# Minibinder edits against a bacterial DUF5675 domain-containing protein

Target sequence: MFIYLQRFNESEHDTLGLLFIDDLFWAFTLEDENRIKKLSGETRIPEGTYQIKLRTEGRLHERYKKRFPKMHQGMLHLQDVPGFEWIYIHIGNDEDDTAGCILVGDVVSTNIEEPGRLMKSSLAYQRIYSVITQAMERGEEVWIGVDE

Starting minibinder: QNDDFGPFSREFREDVAEMKRLLRRVMARSLEEGTGEAEEAMRRIIEERMTPREAAEYLERLLA

Folding the sequences together gives this model.
């Protein structure tokens, strides 16, 4: 399975993107702003191609296990991100929720004058999570390409 | 150098690039006019399950 993240607008606050799975548009994304030097919790990840695996430990894993006891099998963890260790695709609404991660939503505001905001993030996440984990259950590797 | 992202065709990536270009224009107009047009357009694209090409055609009609 291949996921394509096309970043389409960046500001001093954050980065908005378009998420595609197998050539279909699935969600909007929100990430931290682009920075030349990494600032912890304030920097988007580099462009590149990363494998996604399930991570079954940590605070987010335990939180999501409680929130989605029937669905959750582990966090969607991006592998081998240069300079970053704990990058996930997860639920959130704005730059304060991301900490370098990729947030997903079905509705997004513009991010030019104000920080961007995602809505319907839980619905978008659950839909994407289902498709990704079904591919993993079939024995498929899941990869995300992040493009600017 | 070719920035190839696996199985994604050149045609797919060109359609996404056009969608991106047109979406940025709708965002600029929405900001200039002080409207929610960009947010509504983005909402429709998701709700109607548009392909990149369908989304670009929709956005082009908005800008016409």
């Amino acid at each position: 399975m291949f996921i394509y993240l096309q970043r389409f607008n960046e500001s001093e606050h954050d980065t908005l993107g378009l998420l595609f799975i197998d050539d279909l548009f699935w969600a909007f994304t929100l990430e931290d702003e682009n920075r030349i030097k990494k600032l912890s919790g304030e920097t988007r990840i580099p462009e590149g191609t990363y494998q996604i695996k399930l991570r079954t430990e940590g605070r987010l894993h335990e939180r999501y296990k409680k929130r989605f006891p029937k669905m959750h099998q582990g966090m969607l963890h991006l592998q081998d991100v240069p300079g970053f260790e704990w990058i996930y695709i997860h639920i959130g609404n704005d730059e304060d929720d991301t900490a370098g991660c990729i947030l997903v939503g079905d509705v997004v505001s513009t991010n030019i004058e104000e920080p961007g905001r995602l809505m319907k993030s839980s619905l978008a996440y659950q839909r994407i999570y289902s498709v990704i984990t079904q591919a993993m259950e079939r024995g498929e590797e899941v990869w995300i390409g992040v493009d600017e | 150098q070719n920035d190839d992202f696996g199985p994604f065709s050149r045609e797919f990536r060109e359609d996404v690039a056009e969608m991106k270009r047109l979406l940025r224009r709708v965002m600029a107009r929405s900001l200039e006019e002080g409207t929610g047009e960009a947010e509504e357009a983005m909402r429709r694209i998701i709700e109607e399950r548009m392909t990149p090409r369908e989304a670009a055609e929709y956005l082009e009609r908005l800008l016409a």

All structures and binding outcomes here are predictions from modelled interfaces, not measurements.

## The N-terminal loop and the paired helices

The first design combined F8I and M27Q, and its predicted binding was about unchanged. In the binder's N-terminal loop, I8 kept phenylalanine's contacts with target F2 and Y4 but lost I3. In helix 1, Q27 still touched target T110, but exchanged packing against target F8 and N9 for a hydrogen bond to N9. The starting sequence remained the working design.

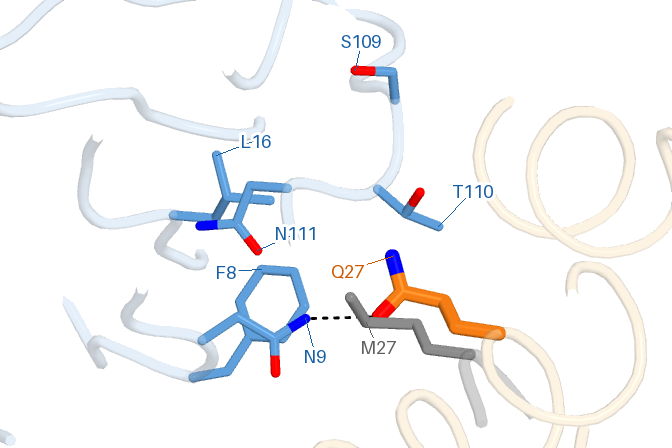
M27Q near target F8, N9 and T110, with the old side chain gray, the new one orange and target residues blue. Here and below, any dashes link polar atoms that lie close in one sampled model; the text follows the consensus of the predictions, so the two can differ.

With M42Q, predicted affinity improved. Methionine in helix 2 had rested against target F28 and V108. Glutamine lay against F28 and V107 and hydrogen-bonded to the V108 backbone. Its amide probably helped by satisfying a polar group on this target loop while preserving the packing. M42Q was carried forward.

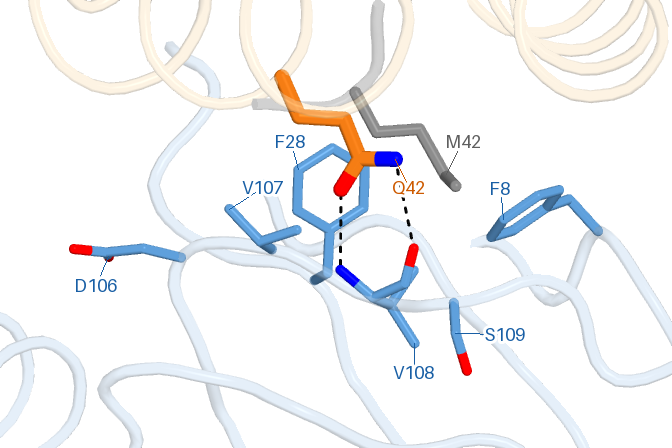
M42Q beside target F28 and D106 to S109.

Relative to the working design, R13A was predicted to disfavor complex formation. Arginine in helix 1 had lain against target Y4, whereas alanine made no lasting contact. Binder F5 also lost target V146 and D147, and the backbone of binder D4 lost its hydrogen bond to target T49. The long side chain may have helped seat the neighboring loop, so R13 stayed.

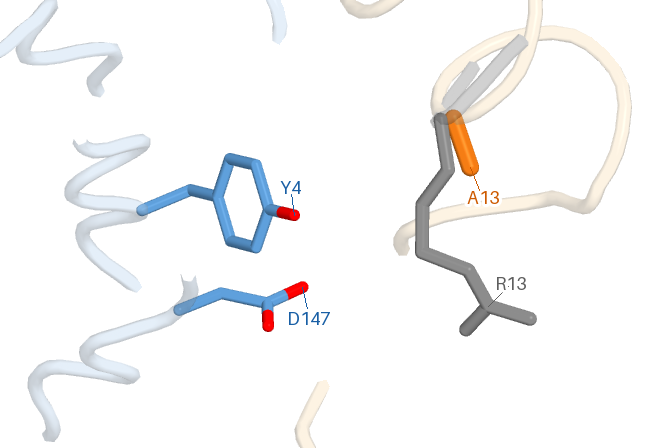
R13A with target Y4 and D147.

Under E33R and Q42A, modelled binding was far worse. Position 33 in helix 1 had no persistent target contact with either charge. A42 still touched target F28 but lost V107 and the hydrogen bond to V108. This made Q42A the likelier cause, although the pair could not establish it. Neither edit was kept.

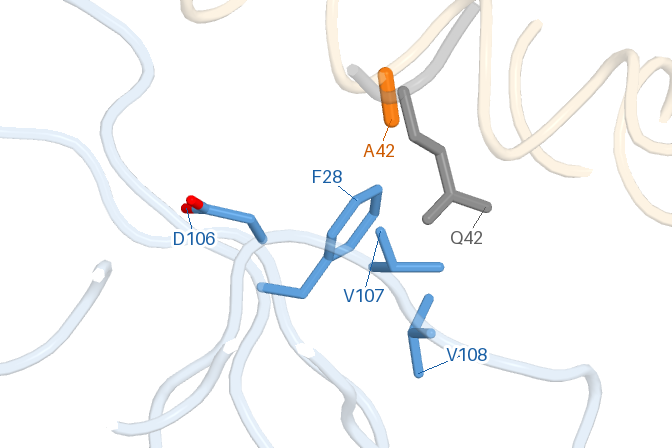
Q42A facing target F28, V107 and V108.

The variant carrying R21E and I46T was predicted to bind tighter than the working design. Position 21 in helix 1 made no regular target contact before or after. In helix 2, T46 gave up isoleucine's contact with target F28, retained F25 and D106, and added a hydrogen bond to the D106 backbone. Threonine offers a hydroxyl alongside a methyl group, which plausibly suited this boundary between an aromatic ring and a polar loop. The edits were not separated, and both entered the working design.

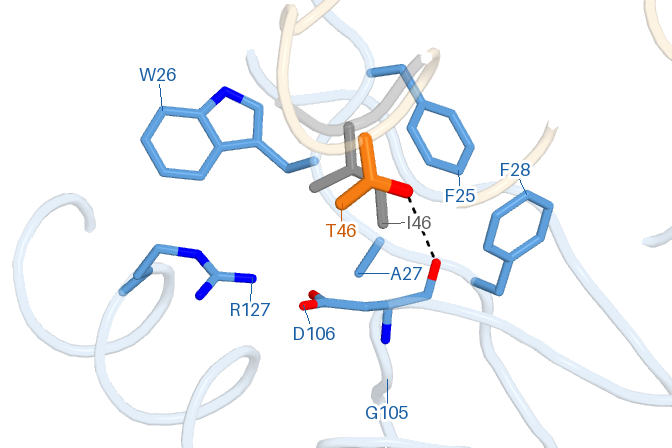
I46T among target F25, F28 and D106.

Binding was computed to be impaired by L31Q with Q42K. Leucine in helix 1 had packed against target T110, while glutamine only grazed T110 and E113. K42 preserved the contacts with target F28 and V107 and the bond to V108, but binder E39 lost target V107 and M119. Either the reduced packing or the new positive charge could have been responsible, and both edits were dropped.

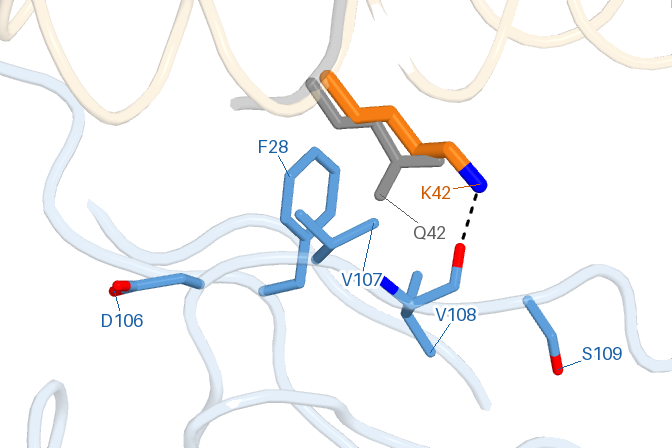
Q42K with target F28 and D106 to S109.

For F8M with R49P, predicted affinity was roughly maintained. M8 held target F2 and Y4 but released I3 and D22. In the loop after helix 2, arginine had touched target W26 while lying near the similarly charged target R127. Proline removed that charge pairing and contacted target L24 and W26. The effects may have offset each other or both been small, and the working design stood.

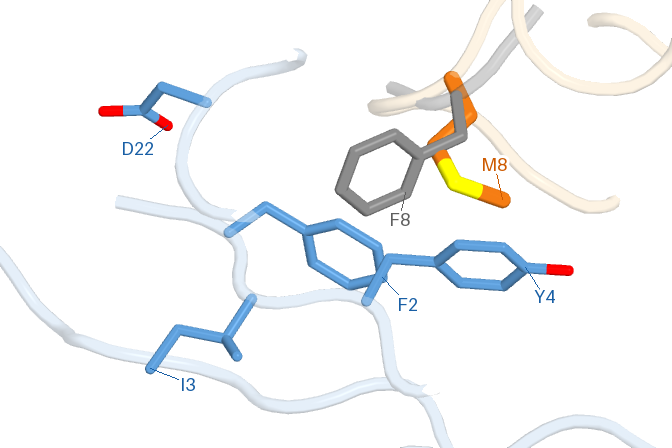
F8M near target F2, I3, Y4 and D22.

## Helices 2 and 3 against the target's aromatic strands and adjoining loop

Q42A with A55L was predicted to disfavor the complex strongly. L55 in helix 3 reached target F20 and F25, where alanine had made no sustained contact. A42 kept target F28 and V107 but could not hydrogen-bond to V108. The added hydrophobic contact evidently did not compensate, and the pair was set aside.

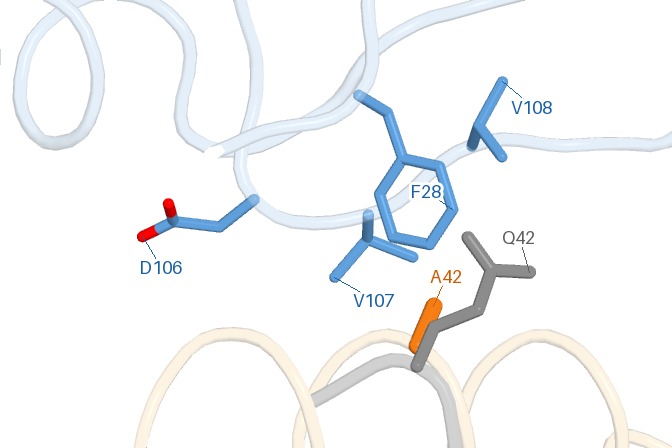
Q42A beside target F28 and D106 to V108.

Under Q42A alone, expected binding was again far worse. Alanine still touched target F28 and V107, with the V108 backbone bond missing. This edit was therefore sufficient for a large loss like those of the paired designs, probably because a methyl group supplies neither glutamine's bulk nor its polar tip. Q42 was retained.

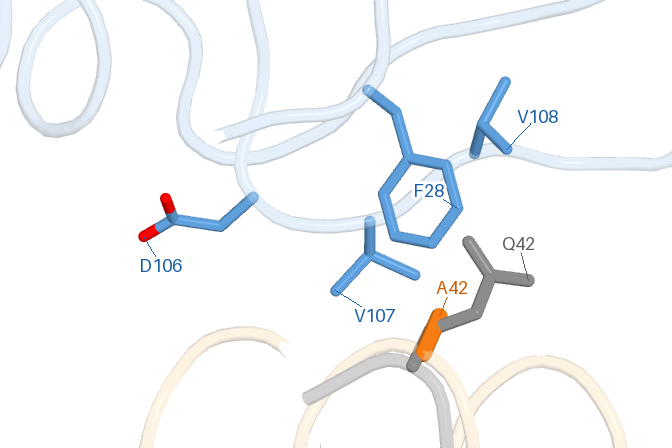
Q42A with target F28, V107 and V108.

The Q42S variant was predicted to bind much more weakly than the working design. Serine touched only target F28, losing both V107 and the bond to V108. Polarity alone did not suffice, presumably because the hydroxyl sat too close to the helix to reach the target loop. The edit was discarded.

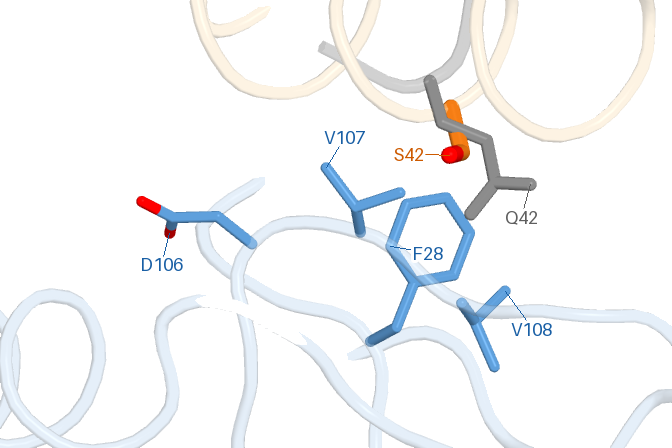
Q42S opposite target F28 and D106 to V108.

## Contacts along the target's sheet and its edges

Modelled binding was impaired in the F5I and F12I variant. Binder F5, in the N-terminal loop, had covered target Y4, G145, V146 and D147, whereas I5 touched only F2. F12 in helix 1 had met target Y4, F20 and D23, whereas I12 merely brushed D23. Withdrawing both rings from Y4 probably left the surface poorly covered, though the cost could not be assigned to either edit. Neither was adopted.

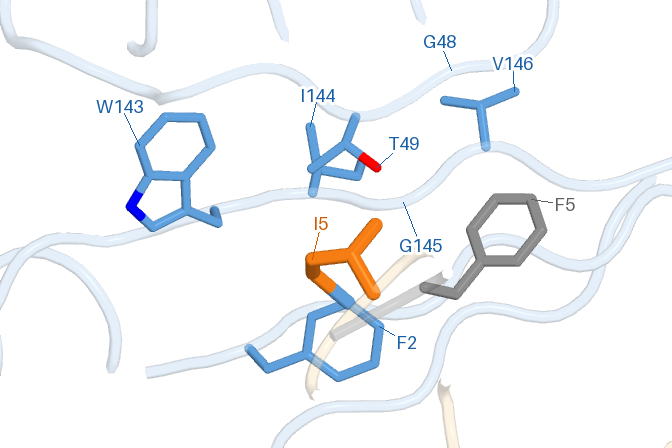
F5I near target F2, G145 and V146.

With Q42D, predicted affinity was essentially maintained. Aspartate reproduced glutamine's packing against target F28 and V107 and also hydrogen-bonded to the V108 backbone. Set beside alanine and serine, this suggested that reaching the backbone mattered more than having an amide. The working design kept Q42.

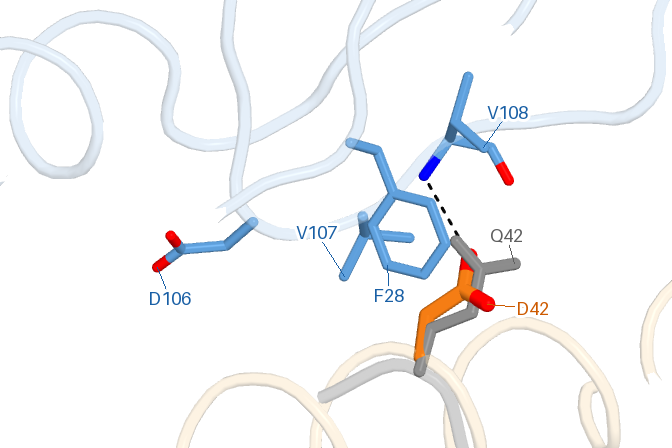
Q42D beside target F28, V107 and V108.

Relative to the working design, D4E left modelled complex formation about the same. D4 had made only marginal contact with target T49, while E4 hydrogen-bonded to it through the binder's backbone. Such a bond needs no particular side chain, which may explain why the longer acid offered no clear advantage. D4 remained.

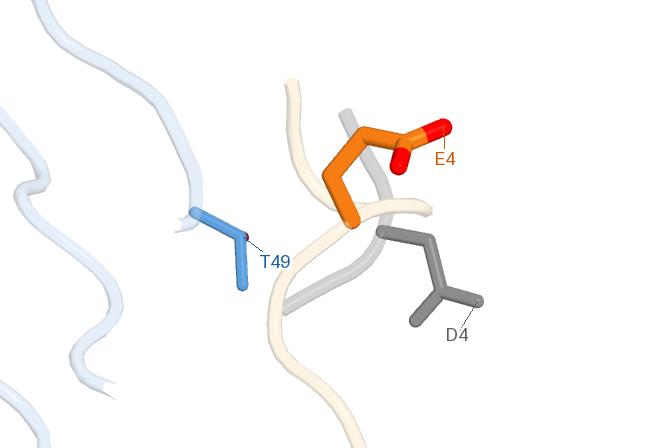
D4E next to target T49.

Under M19F and P52A, predicted binding was largely unaffected. Binder F19 in helix 1 met the same target residues as methionine: L18, F20 and F25. A52 in helix 3 touched target F20, as proline had. This hydrophobic patch appeared to accept different nonpolar shapes, and the working design was unchanged.

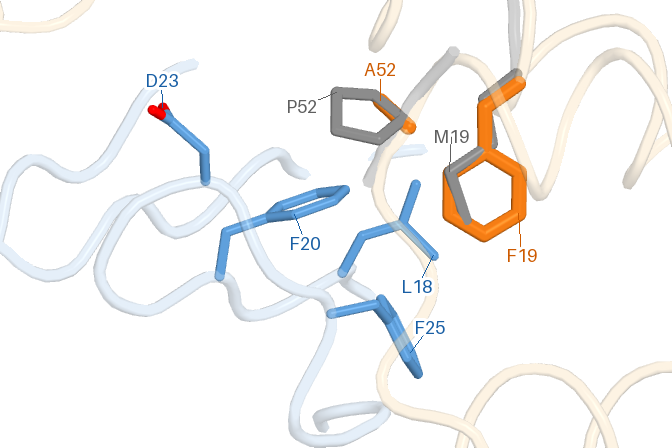
M19F and P52A around target L18, F20, D23 and F25.

The variant with T46S and A55L was expected to bind about as well as the working design. S46 kept the hydrogen bond to the target D106 backbone but, lacking threonine's methyl group, lost target F25. L55 again reached target F20 and F25, while binder M19 lost both. Packing seemed to have been redistributed rather than increased, and neither edit was taken up.

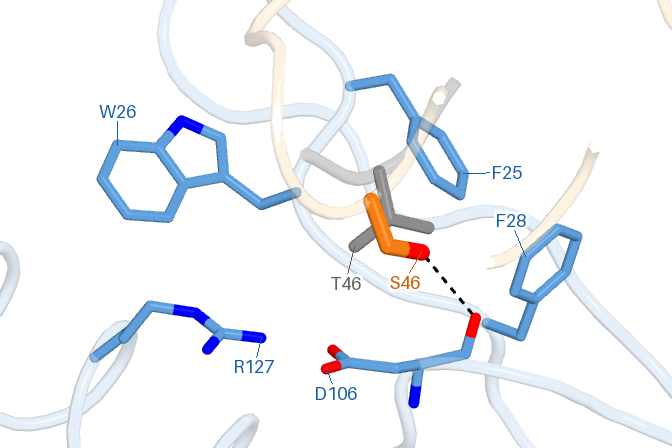
T46S near target F25, F28 and D106.

Predicted binding was improved by F5V with R49H. V5 kept target Y4, G145 and D147 and exchanged V146 for G48. H49 retained target W26, gained a hydrogen bond to the target F25 backbone, and no longer placed a like charge near target R127. Either edit could have contributed, although removing the charge had brought no net gain when proline was tried alongside F8M. Both were carried forward.

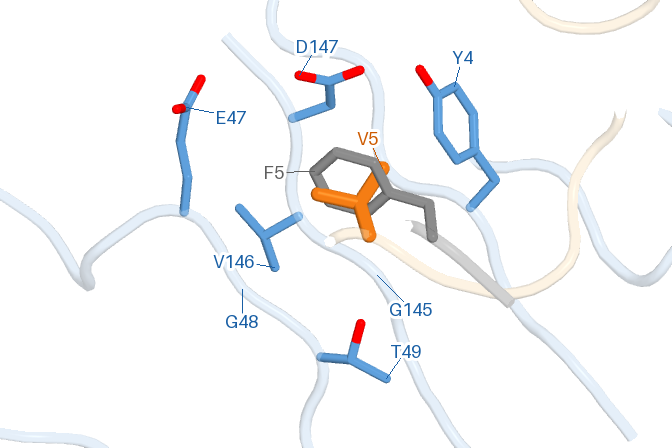
F5V among target Y4, G48 and G145 to D147.

## The assembled interface

The best design carried F5V, R21E, M42Q, I46T and R49H. It was predicted to bind far better than the starting sequence, with a confidently modelled interface.

Its sequence: QNDDVGPFSREFREDVAEMKELLRRVMARSLEEGTGEAEEAQRRITEEHMTPREAAEYLERLLA

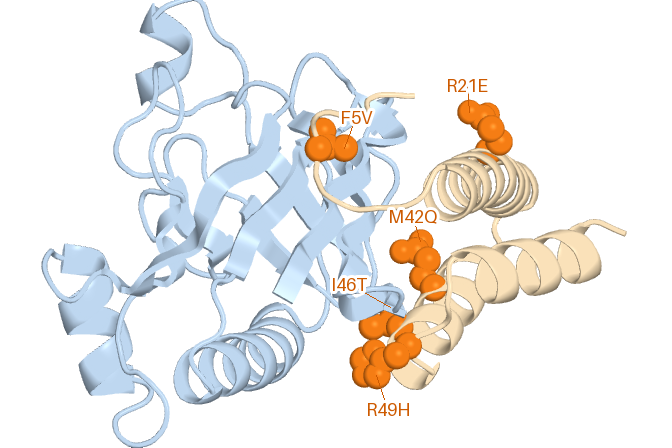
The whole final complex, with the target pale blue, the binder pale orange and side chains that differ from the start as orange spheres.

The predictions favored nonpolar coverage of the target's sheet. Binder V5, P7, F8, F12 and V16 covered the region around target F2, Y4 and F20, while binder M19, L23, M27, I45 and P52 extended over target F8, L18, F20, F25 and F28. Other nonpolar residues were tolerated at binder positions 8, 19 and 52 in paired edits. Position 5 accommodated valine, which stayed in contact with target Y4.

Beside that surface, the predictions favored polar side chains able to reach the target's backbone. Position 42 was the clearest case, needing glutamine or aspartate to bond to target V108 while packing against F28 and V107. With less certainty, because they came in pairs, the results supported a small hydroxyl-bearing residue at 46 for target D106 and histidine at 49 for target F25.

The models argued most strongly against alanine or serine at binder position 42. They also disfavored R13A and the combinations F5I with F12I and L31Q with Q42K, while extra hydrophobic bulk at 55 showed no net benefit in the pairs tested.